Side-chain choices for a minibinder against an ArsR/SmtB regulator

A lone proline sits near the start of a helix, among mostly basic and polar side chains, at the site considered here. The target is a metalloregulator ArsR/SmtB family transcription factor from Gammaproteobacteria, and its partner is a 75-residue minibinder.

Target sequence: MFDPILLYKALSEQTRLKSLLLMQKQGELCVCDLMEALNLSQPKVSRHLAELRKHGLVLDERRGKWVYYRINPALPAWVKQVLEITLDHNWSLVEHELQIIKGKSCSNEVNK

Starting binder: QNYILIEVEKVPLSEIRKKIKELLGDDFPEEIVDLIIKKVENGEDFEFMQKRSDGLAHYFLVEDGELFASIFEEQ

Co-folded model of the target and the binder:
């Protein structure tokens, strides 16, 4: 069971909301993708990602020199549906950031 | 340069001087410690980074009237 007050507190902050919506669309993102898309320093992005991870909303995984973040697949379906519906009805909130991510990737996944 | 977050901790106002001295040493300039405290008290955003010779970096971020102390590993 996931606490809905915890979810809505997480969503009520711009960096955390945009990060979750970007992960929802892209599946997973490197910390550097979020830094560039959101135009934020690494300490700012990282402290918000740590908050999301602490509460079980995201998972991280090291792949070589990079850390990737994704929405926790073990979240209850209703939580995932909140994120999906929010993105579907508020696309303009992250449309610019999505274009930045699609046009440039700081991942070394090219040619794999 | 790529950095990986190792840990992040929110530091209460009353513990800021102690925490900075613990992480950066007792000889760290008091003027910088006082500046960080002033930024927290005034709710002003601020970032400060100190690299170490062992490949770690300490970041101090003031955001939302709070100090966040984090340790990153340089890759």
């Amino acid at each position: 069971m996931f606490d809905p007050i915890l979810l809505y507190k997480a969503l009520s902050e711009q960096t955390r909301l945009k990060s979750l919506l970007l992960m929802q669309k892209q599946g997973e993102l490197c910390v550097c993708d979020l830094m560039e898309a959101l135009n934020l320093s690494q300490p700012k992005v990282s402290r918000h990602l740590a908050e999301l991870r602490k509460h079980g909303l995201v998972l991280d995984e090291r792949r070589g020199k990079w850390v990737y973040y994704r929405i926790n697949p073990a979240l209850p379906a209703w939580v995932k549906q909140v994120l999906e519906i929010t993105l579907d009805h508020n696309w303009s909130l992250v449309e610019h950031e999505l274009q930045i991510i699609k046009g440039k990737s700081c991942s070394n996944e090219v040619n794999k | 340069q790529n950095y990986i977050l190792i840990e992040v901790e929110k530091v209460p106002l009353s513990e800021i001087r102690k925490k900075i001295k613990e992480l950066l040493g007792d000889d760290f300039p008091e003027e910088i410690v006082d500046l960080i405290i002033k930024k927290v008290e005034n709710g002003e955003d601020f970032e400060f980074m100190q690299k170490r010779s062992d490949g770690l970096a300490h970041y101090f971020l003031v955001e939302d009237g709070e100090l966040f102390a984090s340790i990153f590993e340089e890759q």

All structures and effects on binding here are computed from a prediction of the interface, not measured. Each mutant is made from, and compared with, the best design so far, which I call the working design.

With L61->M in the binder, its hold on the target is predicted to loosen. The leucine, on strand 3, rests against target K44. The methionine mutant cannot be placed reliably, so there are no new contacts to explain the loss. Leucine stays.

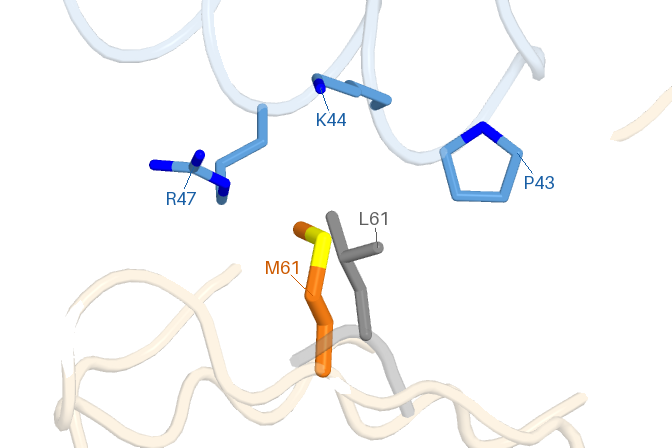
L61->M beside target P43, K44 and R47, with the old side chain gray, the new one orange and target residues blue. Only one of the repeated predictions is pictured each time, with dashes for its possible hydrogen bonds; the text counts only contacts that most of the models share.

After I4->L, the computed affinity is lower. On strand 1, isoleucine touches target R62 and V67, while leucine reaches only R62. The two are the same size, so the position of the branch probably matters for meeting the valine.

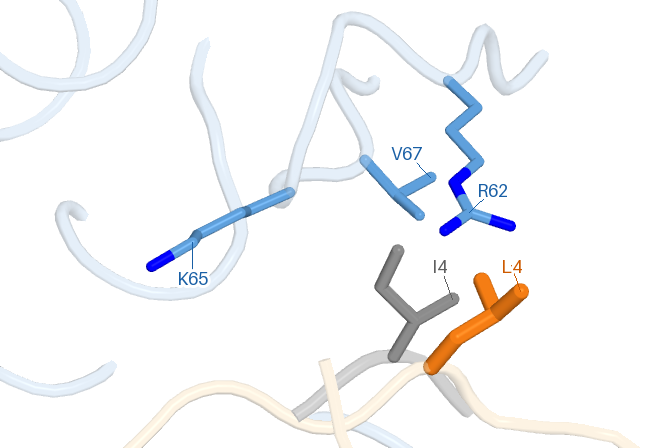
I4->L with target R62, K65 and V67.

The Y59->M mutant's predicted affinity rises above that of the working design, and the mutation is kept. Both side chains lie against target P43 from strand 3, and elsewhere binder E73 gains a salt bridge to target R62. Flexible methionine may fit the proline more easily than a rigid ring, letting the binder settle differently.

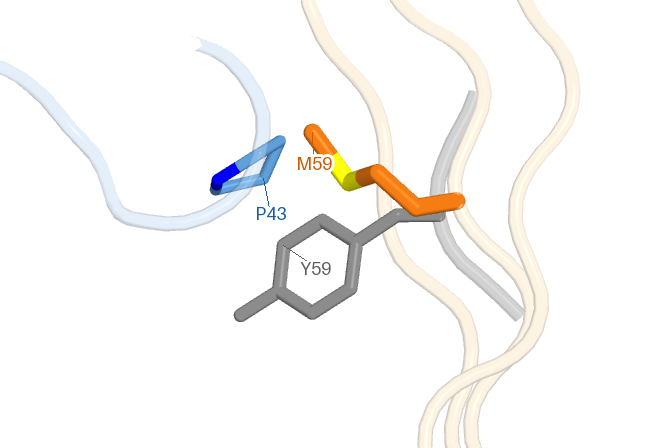
Y59->M with target P43.

Carrying D45->E, the modelled complex appears more stable, so this mutation is kept too. Either acid in this binder loop forms a salt bridge with target K44. Glutamate's extra methylene plausibly lets the charges meet with less strain.

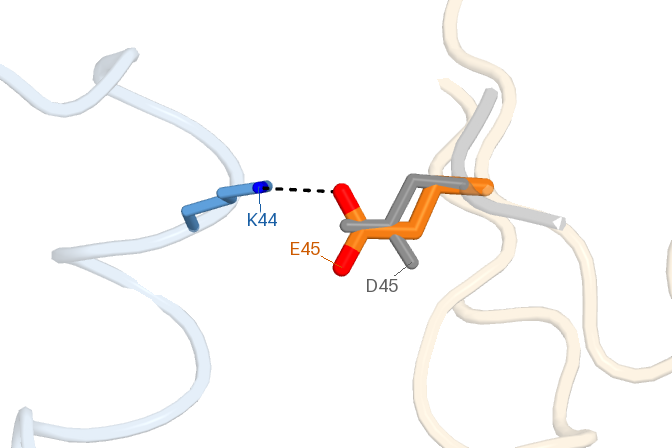
D45->E with target K44.

Once N2->V is present, the binder's grip is expected to weaken. The loop asparagine hydrogen bonds to the backbone of target K65 and leans on target W66; valine keeps only the tryptophan contact. Binder L61 newly touches target R47, but binder D64 ends up near the like-charged target E13. The missing bond and that repulsion could both contribute.

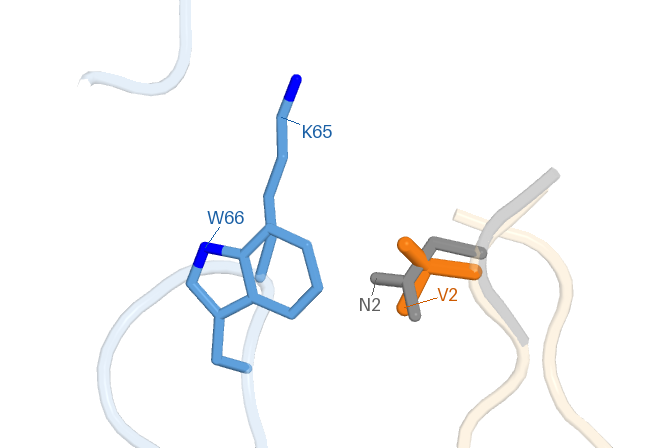
N2->V with target K65 and W66.

After V8->I, predicted affinity is higher. Valine on strand 1 only grazes target R47 and A50, whereas isoleucine sits properly against R47, and binder L61 now reaches that arginine as well. The added carbon likely helps cover the arginine's aliphatic stem. I8 joins M59 and E45 in the working design.

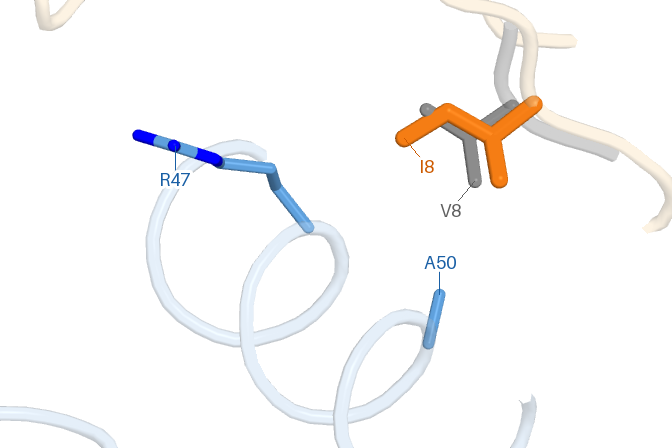
V8->I with target R47 and A50.

The Q75->D mutant's computed affinity sinks far below that of the working design. By now the binder's terminal glutamine hydrogen bonds to target R62 besides touching target K65, and aspartate retains only K65. An acid looks attractive between basic residues, but this one may be too short to reach the arginine.

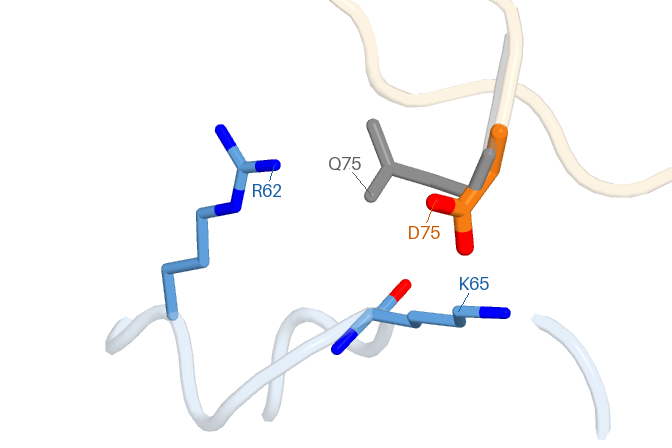
Q75->D with target R62 and K65.

With L61->Y, the complex is predicted to be far less stable. Leucine now nestles among target P43, K44 and R47, and the tyrosine mutant has no trustworthy placement. A bulky, polar-tipped ring may suit that space poorly, though this is inferred from the leucine's surroundings alone.

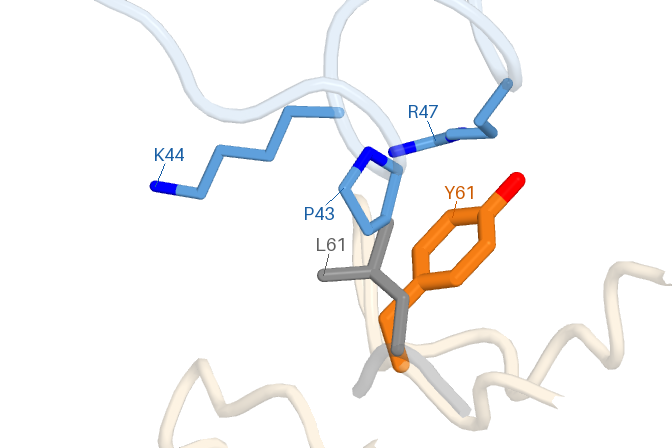
L61->Y laid onto the earlier design's pose, with target P43, K44 and R47.

Given F68->Y, the modelled hold on the target stays about the same. The strand 4 ring lies against target R47 either way, and the hydroxyl adds a hydrogen bond to it. That bond may merely repay the cost of giving up water. The working design keeps phenylalanine.

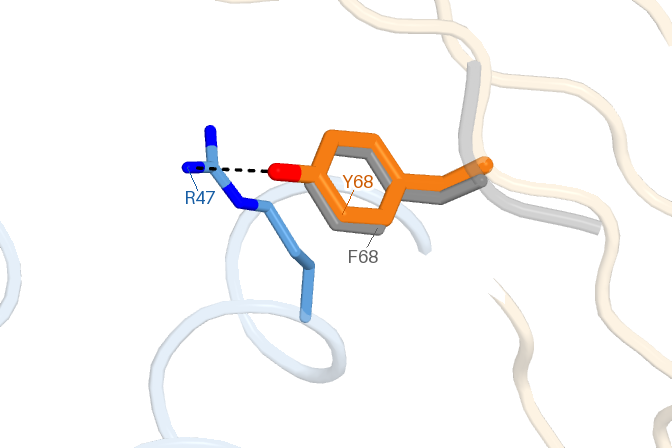
F68->Y with target R47.

Following I4->D, the expected affinity is lower. Aspartate trades the packing against target R62 and V67 for a salt bridge to R62, while binder E73 loses its own bridge to that arginine. The binder seems to give up nonpolar contact just to move a charge pair.

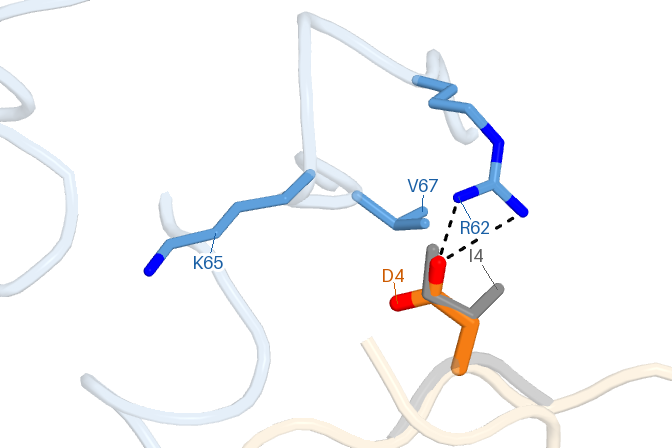
I4->D with target R62, K65 and V67.

The E45->R mutant's affinity is predicted to fall far below the working design's. Glutamate pairs with target K44, and with arginine no dependable bound arrangement emerges. The likely cause is a positive charge facing the lysine where a negative one used to be.

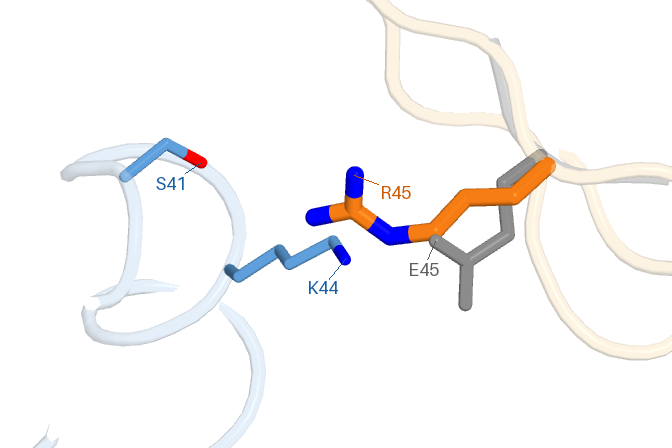
E45->R laid onto the earlier design's pose, with target S41 and K44.

Carrying M59->Y, which restores the starting residue, the modelled complex appears far less stable. Tyrosine touches target P43 just as methionine does, so the contacts do not explain the large drop. It does show that the preference for methionine persists with binder E45 and I8 in place.

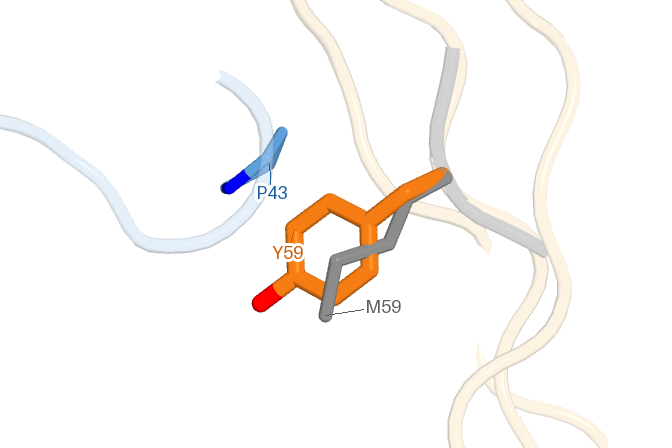
M59->Y with target P43.

With L61->P present, the binder's hold is expected to loosen greatly. Proline keeps target P43 but gives up K44 and R47, and binder E45 loses its salt bridge to target K44. A new contact between binder F72 and target P43 does not compensate. Proline has little reach and no backbone NH, so it may also distort strand 3.

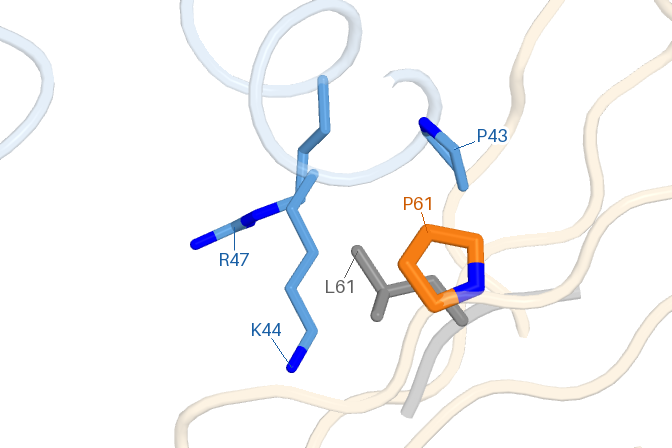
L61->P with target P43, K44 and R47.

After L13->Y, computed affinity is about the same. Neither side chain at this position in the binder's first helix makes lasting contact with the target, which probably explains the indifference. The mutation is not carried forward.

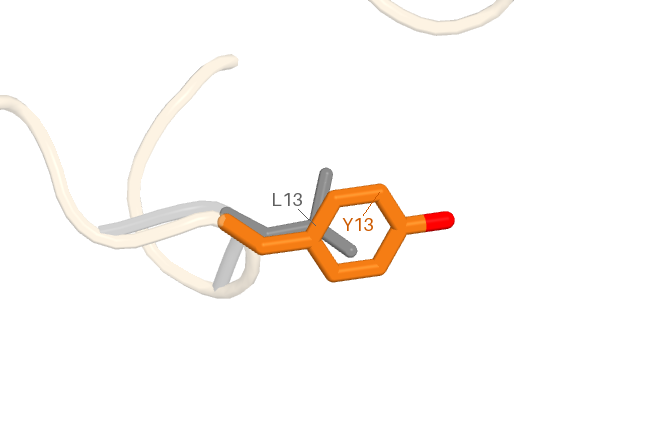
L13->Y, with no target residue near enough to draw.

The F72->L mutant's predicted affinity drops below that of the working design. From strand 4, phenylalanine lies across target Q42 and S46, while leucine makes no consistent contact. The ring's length and flat face seem needed to span the gap.

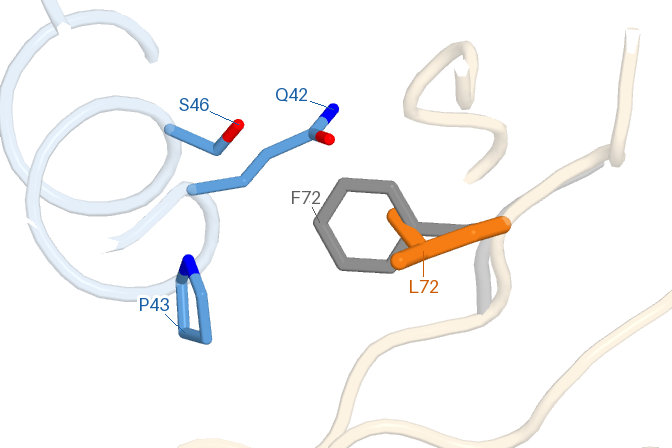
F72->L with target Q42, P43 and S46.

With E63->I, the computed complex looks much less stable. This strand 3 glutamate runs along target K44, forms a salt bridge with R47 and hydrogen bonds to H48. The mutant cannot be positioned with any certainty, plausibly because isoleucine can supply neither polar interaction.

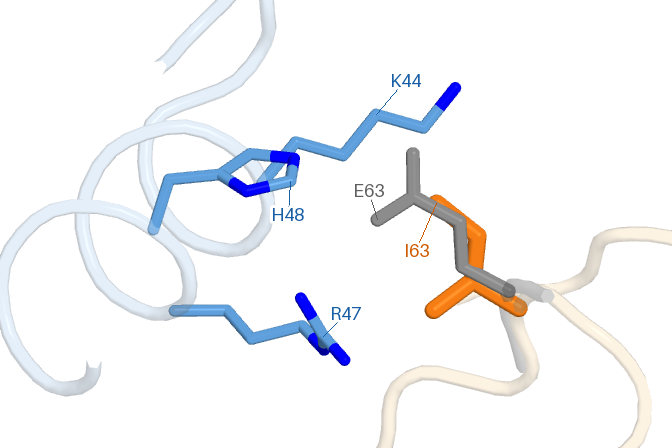
E63->I with target K44, R47 and H48.

When F72->A is present, the binder's grip is predicted to slacken. Alanine loses the ring's contacts with target Q42 and S46 and finds no steady replacement. As with leucine, being nonpolar is apparently not enough without the reach.

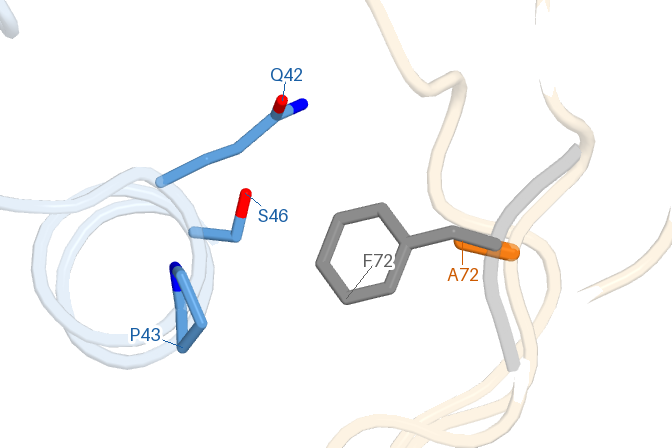
F72->A with target Q42, P43 and S46.

After L61->F, modelled affinity is far lower. Phenylalanine touches target P43, K44 and R47 just as leucine does, but binder F72 loses target Q42 and picks up P43. The contacts hardly account for so large a loss; the bigger ring may nudge the sheet out of its best fit.

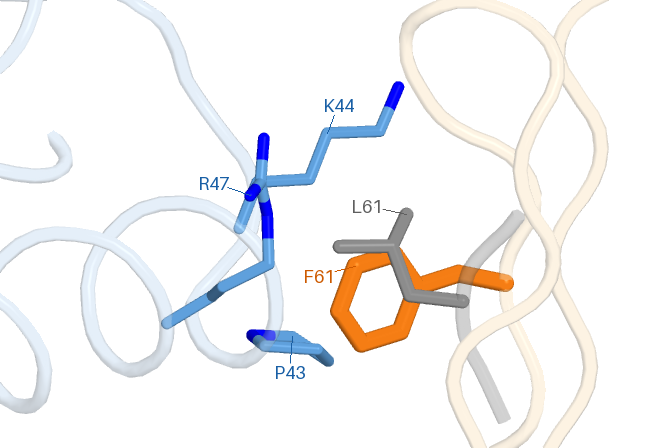
L61->F with target P43, K44 and R47.

The E47->L mutant's expected affinity sinks far below the working design's. The binder's strand 2 glutamate hydrogen bonds to target S41, whereas leucine rests on target P43 instead. That nonpolar contact seems a poor exchange for a hydrogen bond and a negative charge near a basic surface.

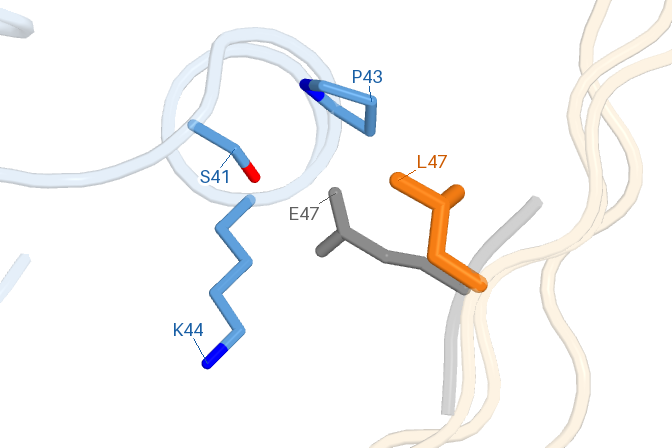
E47->L with target S41, P43 and K44.

The best design overall carries Y59->M, D45->E and V8->I. It is predicted to bind far better than the starting binder, and its interface is modelled with confidence.

Final binder: QNYILIEIEKVPLSEIRKKIKELLGDDFPEEIVDLIIKKVENGEEFEFMQKRSDGLAHMFLVEDGELFASIFEEQ

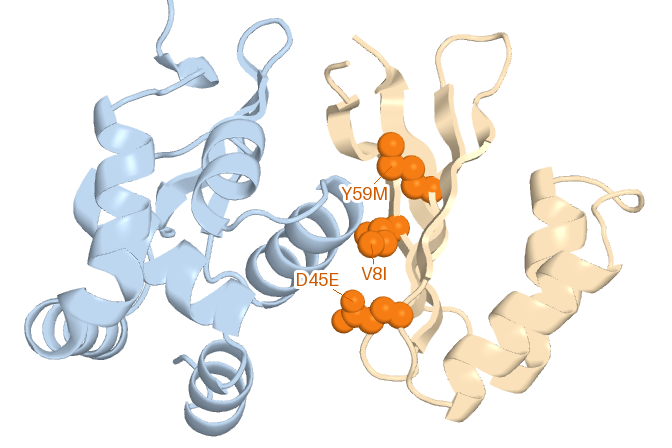
The whole final complex, with the target pale blue, the binder pale orange and the changed side chains I8, E45 and M59 as orange spheres.

Against this target, the predictions favor closely fitted nonpolar side chains on the helix bearing target Q42, P43, K44, S46 and R47. On the binder, that means methionine over tyrosine at 59, isoleucine over valine at 8, and phenylalanine over leucine or alanine at 72. Position 61 is especially particular, with leucine beating methionine, proline and both aromatics tried, while 68 accepts phenylalanine or tyrosine. Away from the helix, binder I4 suits target R62 and V67 better than leucine or aspartate does.

Around that packing, the predictions favor acidic and polar side chains long enough to meet their partners: binder E45 for target K44, binder E63 for target R47 and H48, binder E47 for target S41, binder Q75 for target R62, and binder N2 for the backbone of target K65. They argue against replacing such polar links with hydrophobic side chains, facing target K44 with a positive charge, or adding an acid at the expense of an existing contact simply because a basic residue is nearby.